The site on this PqqD family protein, from a Flavobacteriales bacterium, posed a mixed chemical problem: an exposed strand edge needed backbone hydrogen bonds, while the surfaces on either side combined hydrophobic and acidic side chains. All structures and shifts in binding described here came from prediction, not experiment.

Target sequence: MAESRFVISKDCVAEKLDDELIVLNLSTGMYHQLNAIGVIIWGEIQRSNPSLQELIAELEQQFDVTDLDRDVREFVEDLLERDIIFKR

Starting minibinder, 91 residues: MKKKKIKDIEELGKLEKEGDKYILIVYVPEDIDPEILKKYSPEEIEELENGDVKDILEVIREAVKAIIKILNRNGIDVSKENIIVIIEELQ

Predicted starting complex, target first:
Amino acid sequence: MAESRFVISKDCVAEKLDDELIVLNLSTGMYHQLNAIGVIIWGEIQRSNPSLQELIAELEQQFDVTDLDRDVREFVEDLLERDIIFKR
Amino acid sequence: MKKKKIKDIEELGKLEKEGDKYILIVYVPEDIDPEILKKYSPEEIEELENGDVKDILEVIREAVKAIIKILNRNGIDVSKENIIVIIEELQ
């Protein structure tokens, strides 16, 4: 209800290059390079359309760490700013 | 003191359409002079012995290949004959 969920824009298409990802946003014309960490976060967003808290919790569990909130939030904000993901 | 943060996403470039051609703008970091990169043809790149220049040009070549592959998979028919690659400094 209060927590938005993230979806990858239908205008974004991707090609994997080694352990990185090239993402072309057809609506903006921009293309981007995601490093290996970004690819992992991208993959989880694609898989589960998570809320921010679900995404943070999943990544903290996957990597057996705490305190990812700031880093994940900043990455999600970067994706939102570039129209690569949207809140639903 | 915080270390400089490594970004997990970077702007690699921009795609534009001009008539029946595609213009693929590739950004390079400010500490690399684009004029150095513009002096080499694909054939000259393969013969280079300067590893730093060759590595940068190969990264650009692989990025262009990836974008062409993406476009073709999505029904946008591009080839080396209808694409123009332009190198610019990252803005």
């Amino acid at each position: 209800m209060a927590e938005s969920r993230f979806v990858i824009s239908k205008d974004c298409v991707a090609e994997k290059l080694d352990d990185e990802l090239i993402v072309l946003n057809l609506s903006t014309g921009m293309y981007h390079q995601l490093n290996a960490i970004g690819v992992i976060i991208w993959g989880e967003i694609q898989r589960s359309n998570p809320s921010l808290q679900e995404l943070i919790a999943e990544l903290e569990q996957q990597f057996d760490v705490t305190d990812l909130d700031r880093d994940v939030r900043e990455f999600v904000e970067d994706l939102l700013e570039r129209d690569i993901i949207f809140k639903r | 003191m915080k270390k400089k943060k490594i970004k997990d996403i970077e702007e690699l470039g921009k795609l534009e359409k001009e008539g029946d051609k595609y213009i693929l703008i590739v950004y390079v970091p400010e500490d690399i002079d684009p004029e150095i990169l513009k002096k080499y043809s694909p054939e000259e790149i393969e013969e280079l012995e300067n590893g730093d220049v060759k590595d940068i040009l190969e990264v650009i070549r692989e990025a262009v290949k990836a974008i062409i592959k993406i476009l073709n998979r999505n029904g946008i028919d591009v080839s080396k004959e209808n694409i123009i690659v332009i190198i610019e400094e990252l803005q």

The binder's first strand paired with the target's edge from G29 to Q33, and the preceding loop continued the pairing to target N35. Its second helix lay across target V13, E15, I22 and L24.

The first mutant, K69T in that helix, left predicted binding essentially unchanged. Threonine still touched target E15 but could not form lysine's salt bridge, suggesting that this ion pair contributed little. The starting design remained the running best.

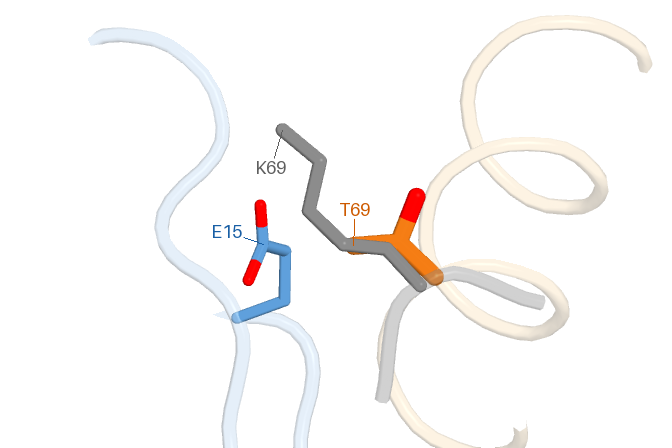
K69T beside target E15, with the old side chain gray, the new one orange and the target blue. These views use one predicted model apiece and draw its polar contacts as dashes; the text goes by what most predictions agree on, which may be fewer bonds.

D8G, E10S and G13L together greatly reduced predicted binding. These loop and strand positions had made backbone bonds to target N35, Q33 and Y31, respectively. The mutant could not be placed reliably on the target, and no single change could be blamed.

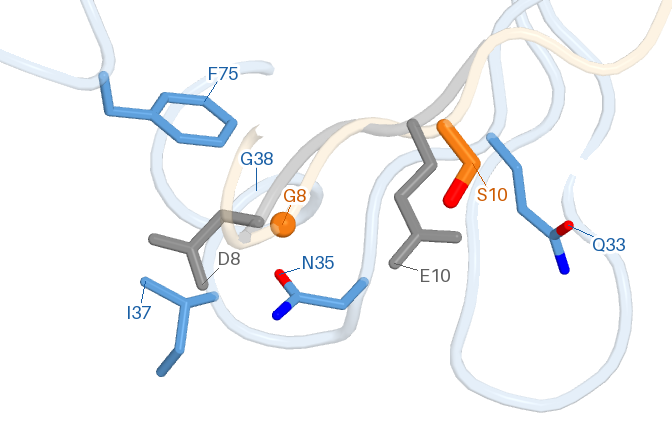
D8G and E10S with target Q33, N35, I37 and F75.

Pairing L12P with G13L also scored far below the start, with no dependable binding geometry. Both strand residues had bonded to the backbone of target Y31. Proline lacks the amide hydrogen used in strand pairing, and leucine may have crowded the space glycine left open.

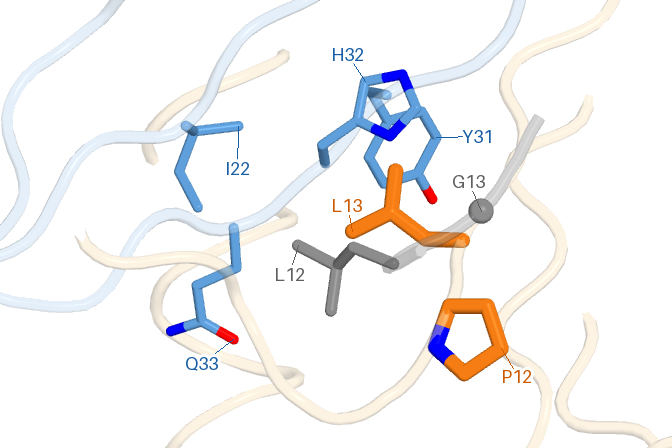
L12P and G13L laid onto the earlier pose, near target I22, Y31, H32 and Q33.

With E11Y and G13L, predicted binding was again much weaker. Binder E11 had rested against target M30, but the new complex was too uncertain to interpret. G13L was common to all three losses, which implicated bulk at that position without isolating it.

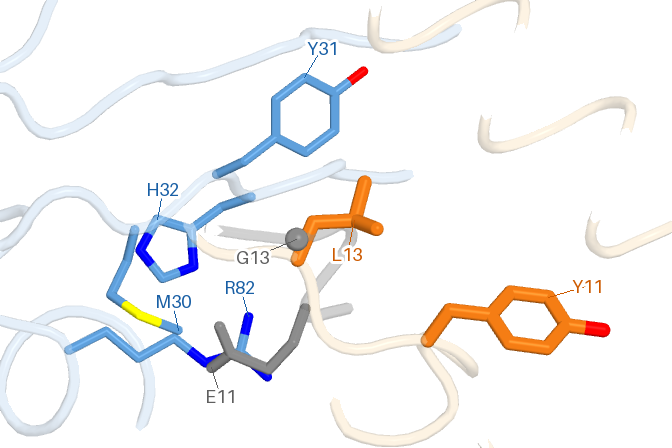
G13L and E11Y with target M30, Y31, H32 and R82.

The helix changes R73E and N74K scored about level with the start and were not kept. A salt bridge to target E15 gave way to neighbouring negative charges, while the lysine retained contact with target V13 and reached L26. Either the bridge mattered little or the changes offset each other.

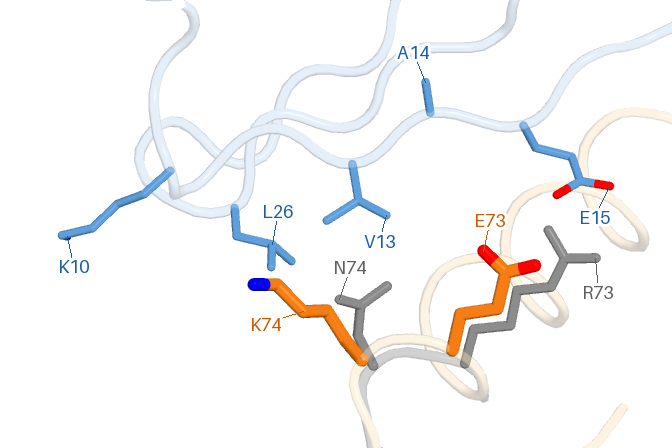
N74K and R73E near target V13, E15 and L26.

Combining D8K, G13I and K14E sharply reduced predicted binding. The original residues had engaged target N35, Y31 and M30, respectively, and no trustworthy pose remained. Once more a large side chain had replaced binder G13, consistent with crowding between the paired strands.

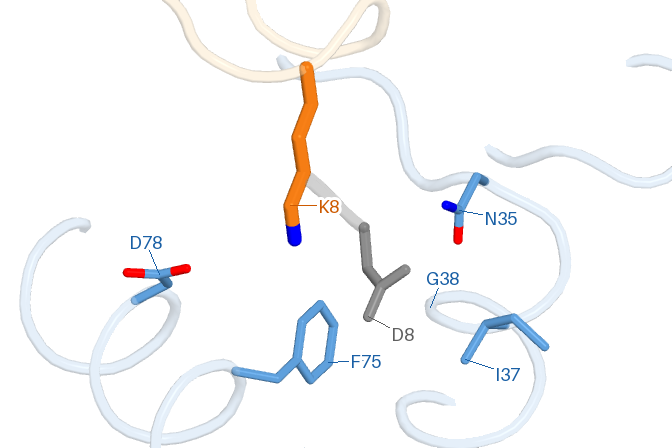
D8K laid onto the earlier pose, among target N35, I37, F75 and D78.

L57P with I67V made no appreciable difference to predicted binding, so the start stayed in place. Helix position 57 had no stable target contact as either residue. At 67, the shorter valine held on to target Y31 but lost I22, apparently at little cost.

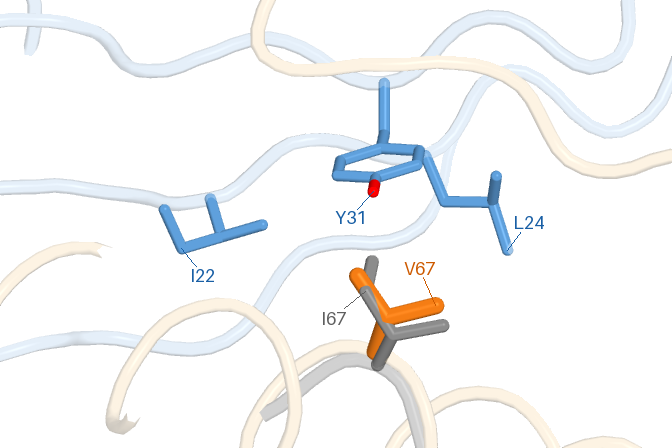
I67V with target I22, L24 and Y31.

The mutant carrying I6G, D8K and K80E improved predicted binding and became the running best. Binder K8 kept the backbone bond to target N35 and contacts with I37 and F75, giving up aspartate's additional hydrogen bond while reaching I41. Lysine's long carbon chain may have suited this hydrophobic patch. Loop position 6 only grazed the target and 80 made no lasting contact, but neither could be excluded as a contributor.

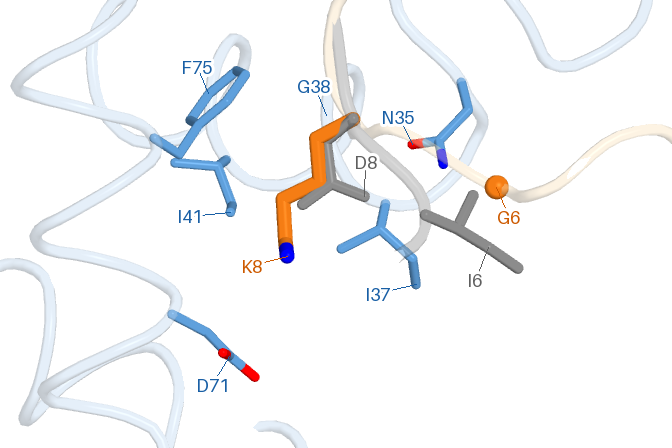
D8K and I6G near target N35, I37, I41 and F75.

On this new background, K7Q, L24A and K69E left predicted binding about the same and were dropped. Glutamine preserved the backbone bond to target N35. Alanine in the second strand largely withdrew from target Y31, which binder L15 now touched, perhaps compensating. Binder E69 sat near the like-charged target E15, again suggesting a dispensable salt bridge.

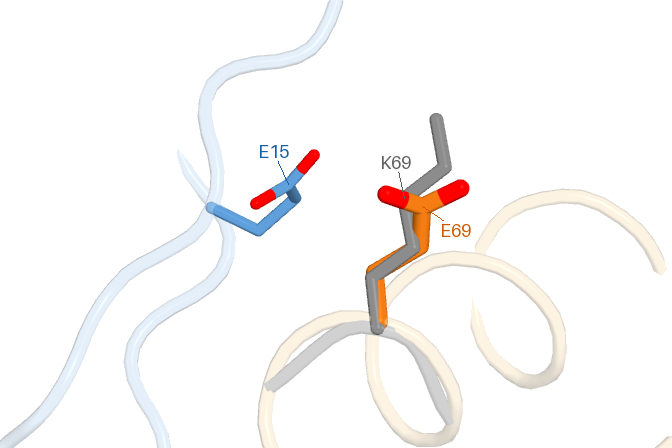
K69E beside target E15.

K8H, K14Q and R73M scored alongside the running best without displacing it. Histidine lost target I41 but hydrogen-bonded to N35 and D71, and glutamine stayed against target M30. Methionine gave up arginine's bonds to target A14 and E15, so gains in the loop may have balanced losses in the helix.

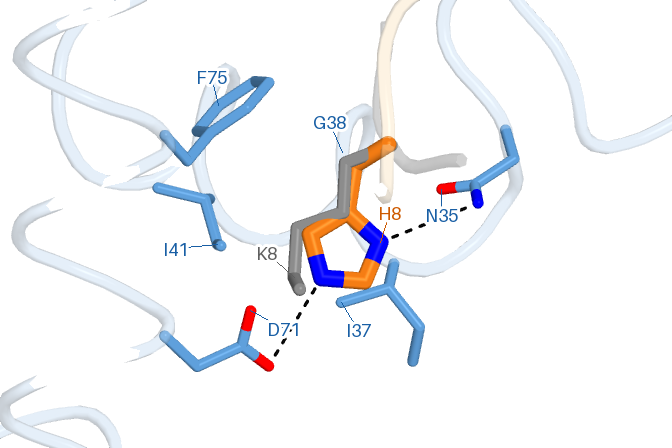
K8H with target N35, I37, D71 and F75.

Predicted binding was stronger with L15F and A63I, and both were carried forward. Phenylalanine retained the backbone bond to target G29, although leucine's packing against target L24 disappeared. In the helix, an alanine that had only brushed target Y31 became an isoleucine resting on I22, which binder L12 now also reached. Better hydrophobic coverage there was a plausible cause, but the changes were never separated.

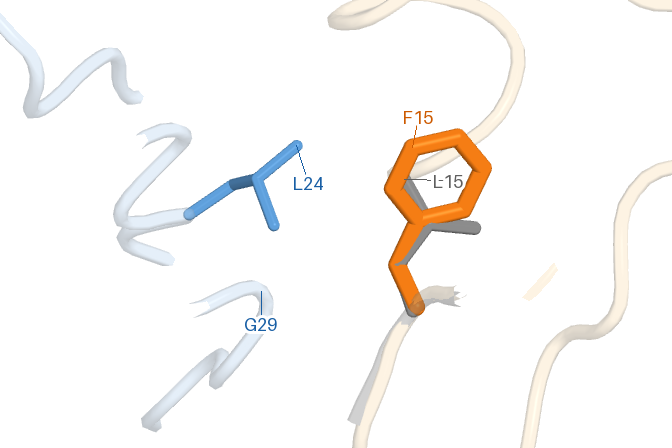
L15F near target L24 and G29.

E10D, F15Y and L24E scored far below the new running best, yielding no reliable pose. Binder positions 10 and 15 had paired with the backbone of target Q33 and G29, while binder L24 had packed against target Y31. Aspartate's poor fit to strands, the added hydroxyl or a charge beside that aromatic ring could each have contributed.

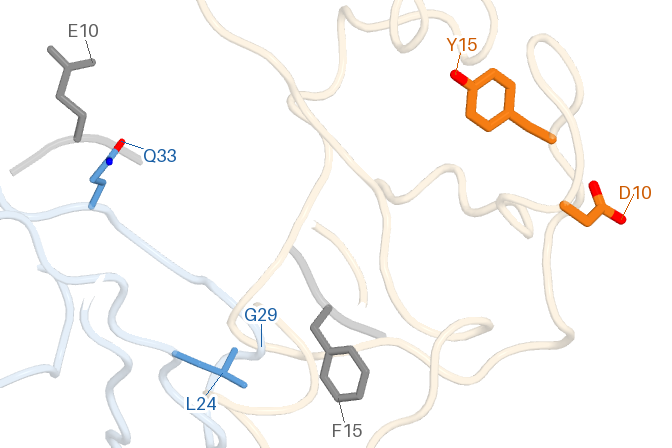
F15Y and E10D laid onto the earlier pose, with target L24, G29 and Q33.

K14L plus A66L made predicted binding much weaker. The strand leucine kept target M30 and added G29, and the helix leucine pressed against target E15 and I22, which alanine had scarcely reached. Elsewhere, binder K8 lost target I41 and binder I70 lost target A14. The extra bulk may have shifted the fit, though the contacts did not explain so large a loss.

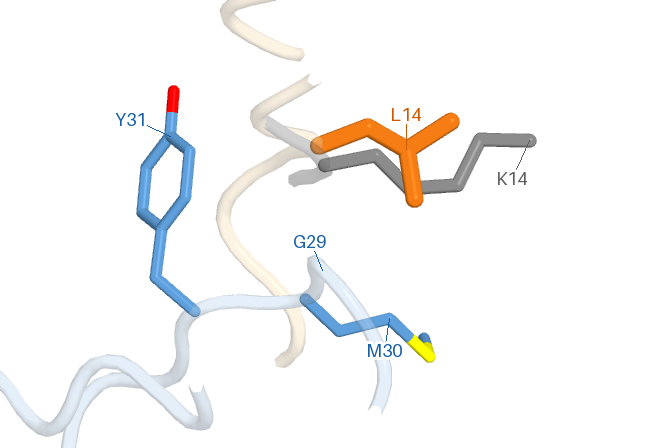
K14L with target G29, M30 and Y31.

G6H, L12F and I67L likewise reduced predicted binding substantially. Phenylalanine preserved strand pairing with target Y31 but lost leucine's contact with I22. Binder L67 touched the same residues as isoleucine had, and position 6 lost its faint contact with target N35. An awkward aromatic fit at 12 was one possibility, but the cause remained unresolved.

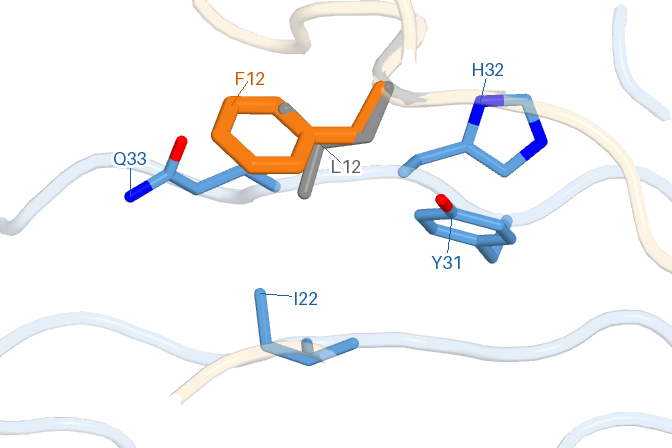
L12F among target I22, Y31, H32 and Q33.

The single change E11I scored above the running best and replaced it. Both residues packed against target M30 and H32, so new partners did not account for the gain. Isoleucine's branched, nonpolar side chain probably suited both the strand conformation and the neighbouring methionine better than glutamate did.

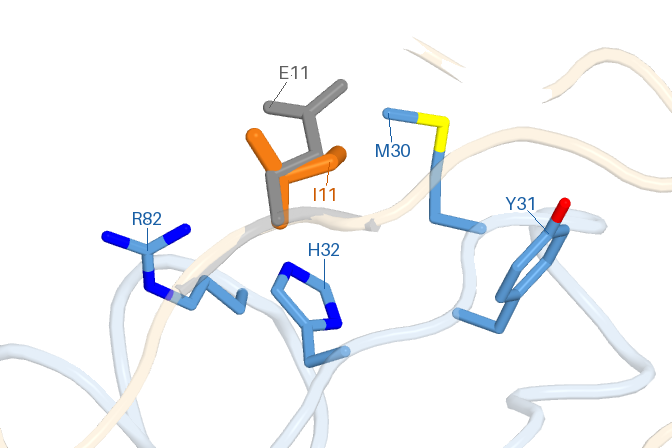
E11I with target M30, Y31, H32 and R82.

Next, F15H, I63Q and I70D greatly weakened predicted binding. Histidine added contacts around target L24 and Y31, but glutamine largely let go of target I22. Aspartate occupied isoleucine's place against target V13, A14, E15 and L24. Despite a new hydrogen bond to the target backbone, putting a carboxylate on this hydrophobic patch, close to E15, was probably costly.

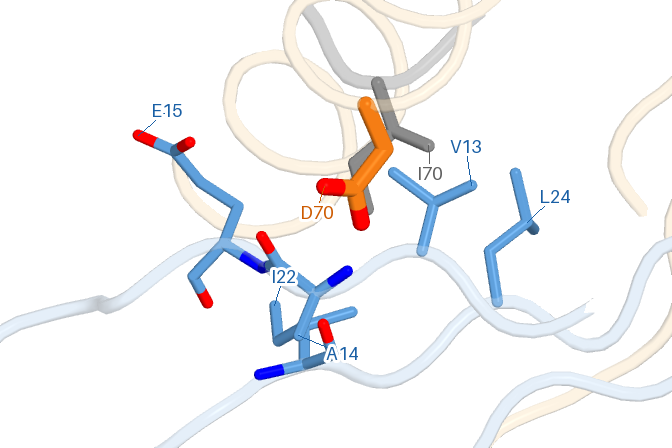
I70D among target V13, A14, E15, I22 and L24.

The mutant with F15K and N74Y fell far below the running best. Lysine kept the backbone bond to target G29 and touched L24, while tyrosine retained target V13 but lost L26. Binder I11 also came away from target M30 and H32, and binder L12 from target I22, suggesting a disturbance along the strand.

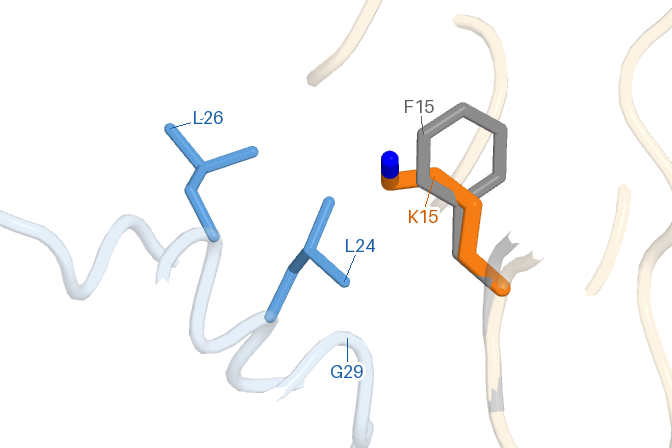
F15K near target L24, L26 and G29.

The best design overall carried I6G, D8K, E11I, L15F, A63I and K80E. Its predicted binding was far stronger than the start's, and its interface was modelled with confidence.

Final sequence: MKKKKGKKIEILGKFEKEGDKYILIVYVPEDIDPEILKKYSPEEIEELENGDVKDILEVIREIVKAIIKILNRNGIDVSEENIIVIIEELQ

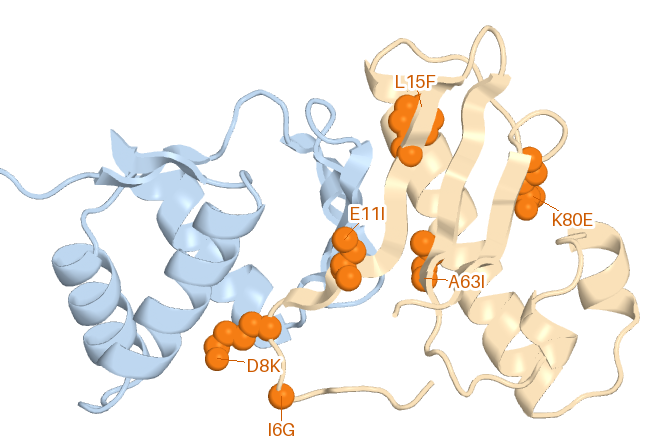
The final complex, with the target pale blue, the binder pale orange and side chains that differ from the start as orange spheres.

The predictions favored a binder whose backbone at positions 8, 10, 12, 13 and 15 paired with the target from G29 to N35. Along that stretch, they favored lysine or histidine at 8, leucine at 12, glycine at 13, phenylalanine at 15 and isoleucine at 11, the only gain traced to a single change. Binder I9, never varied, lay against target L34 and F75. In the helix, the preferred design used isoleucines at 63, 67 and 70 to cover target I22, Y31, V13 and L24, with a small alanine at 66. The salt bridge to target E15 from either binder 69 or 73 appeared expendable.

The most consistent warning was against a bulky residue at binder position 13. Proline or phenylalanine at 12, leucines at 14 and 66, and charges at 15, 24 or 70 also accompanied large predicted losses, though always in mutants with more than one change.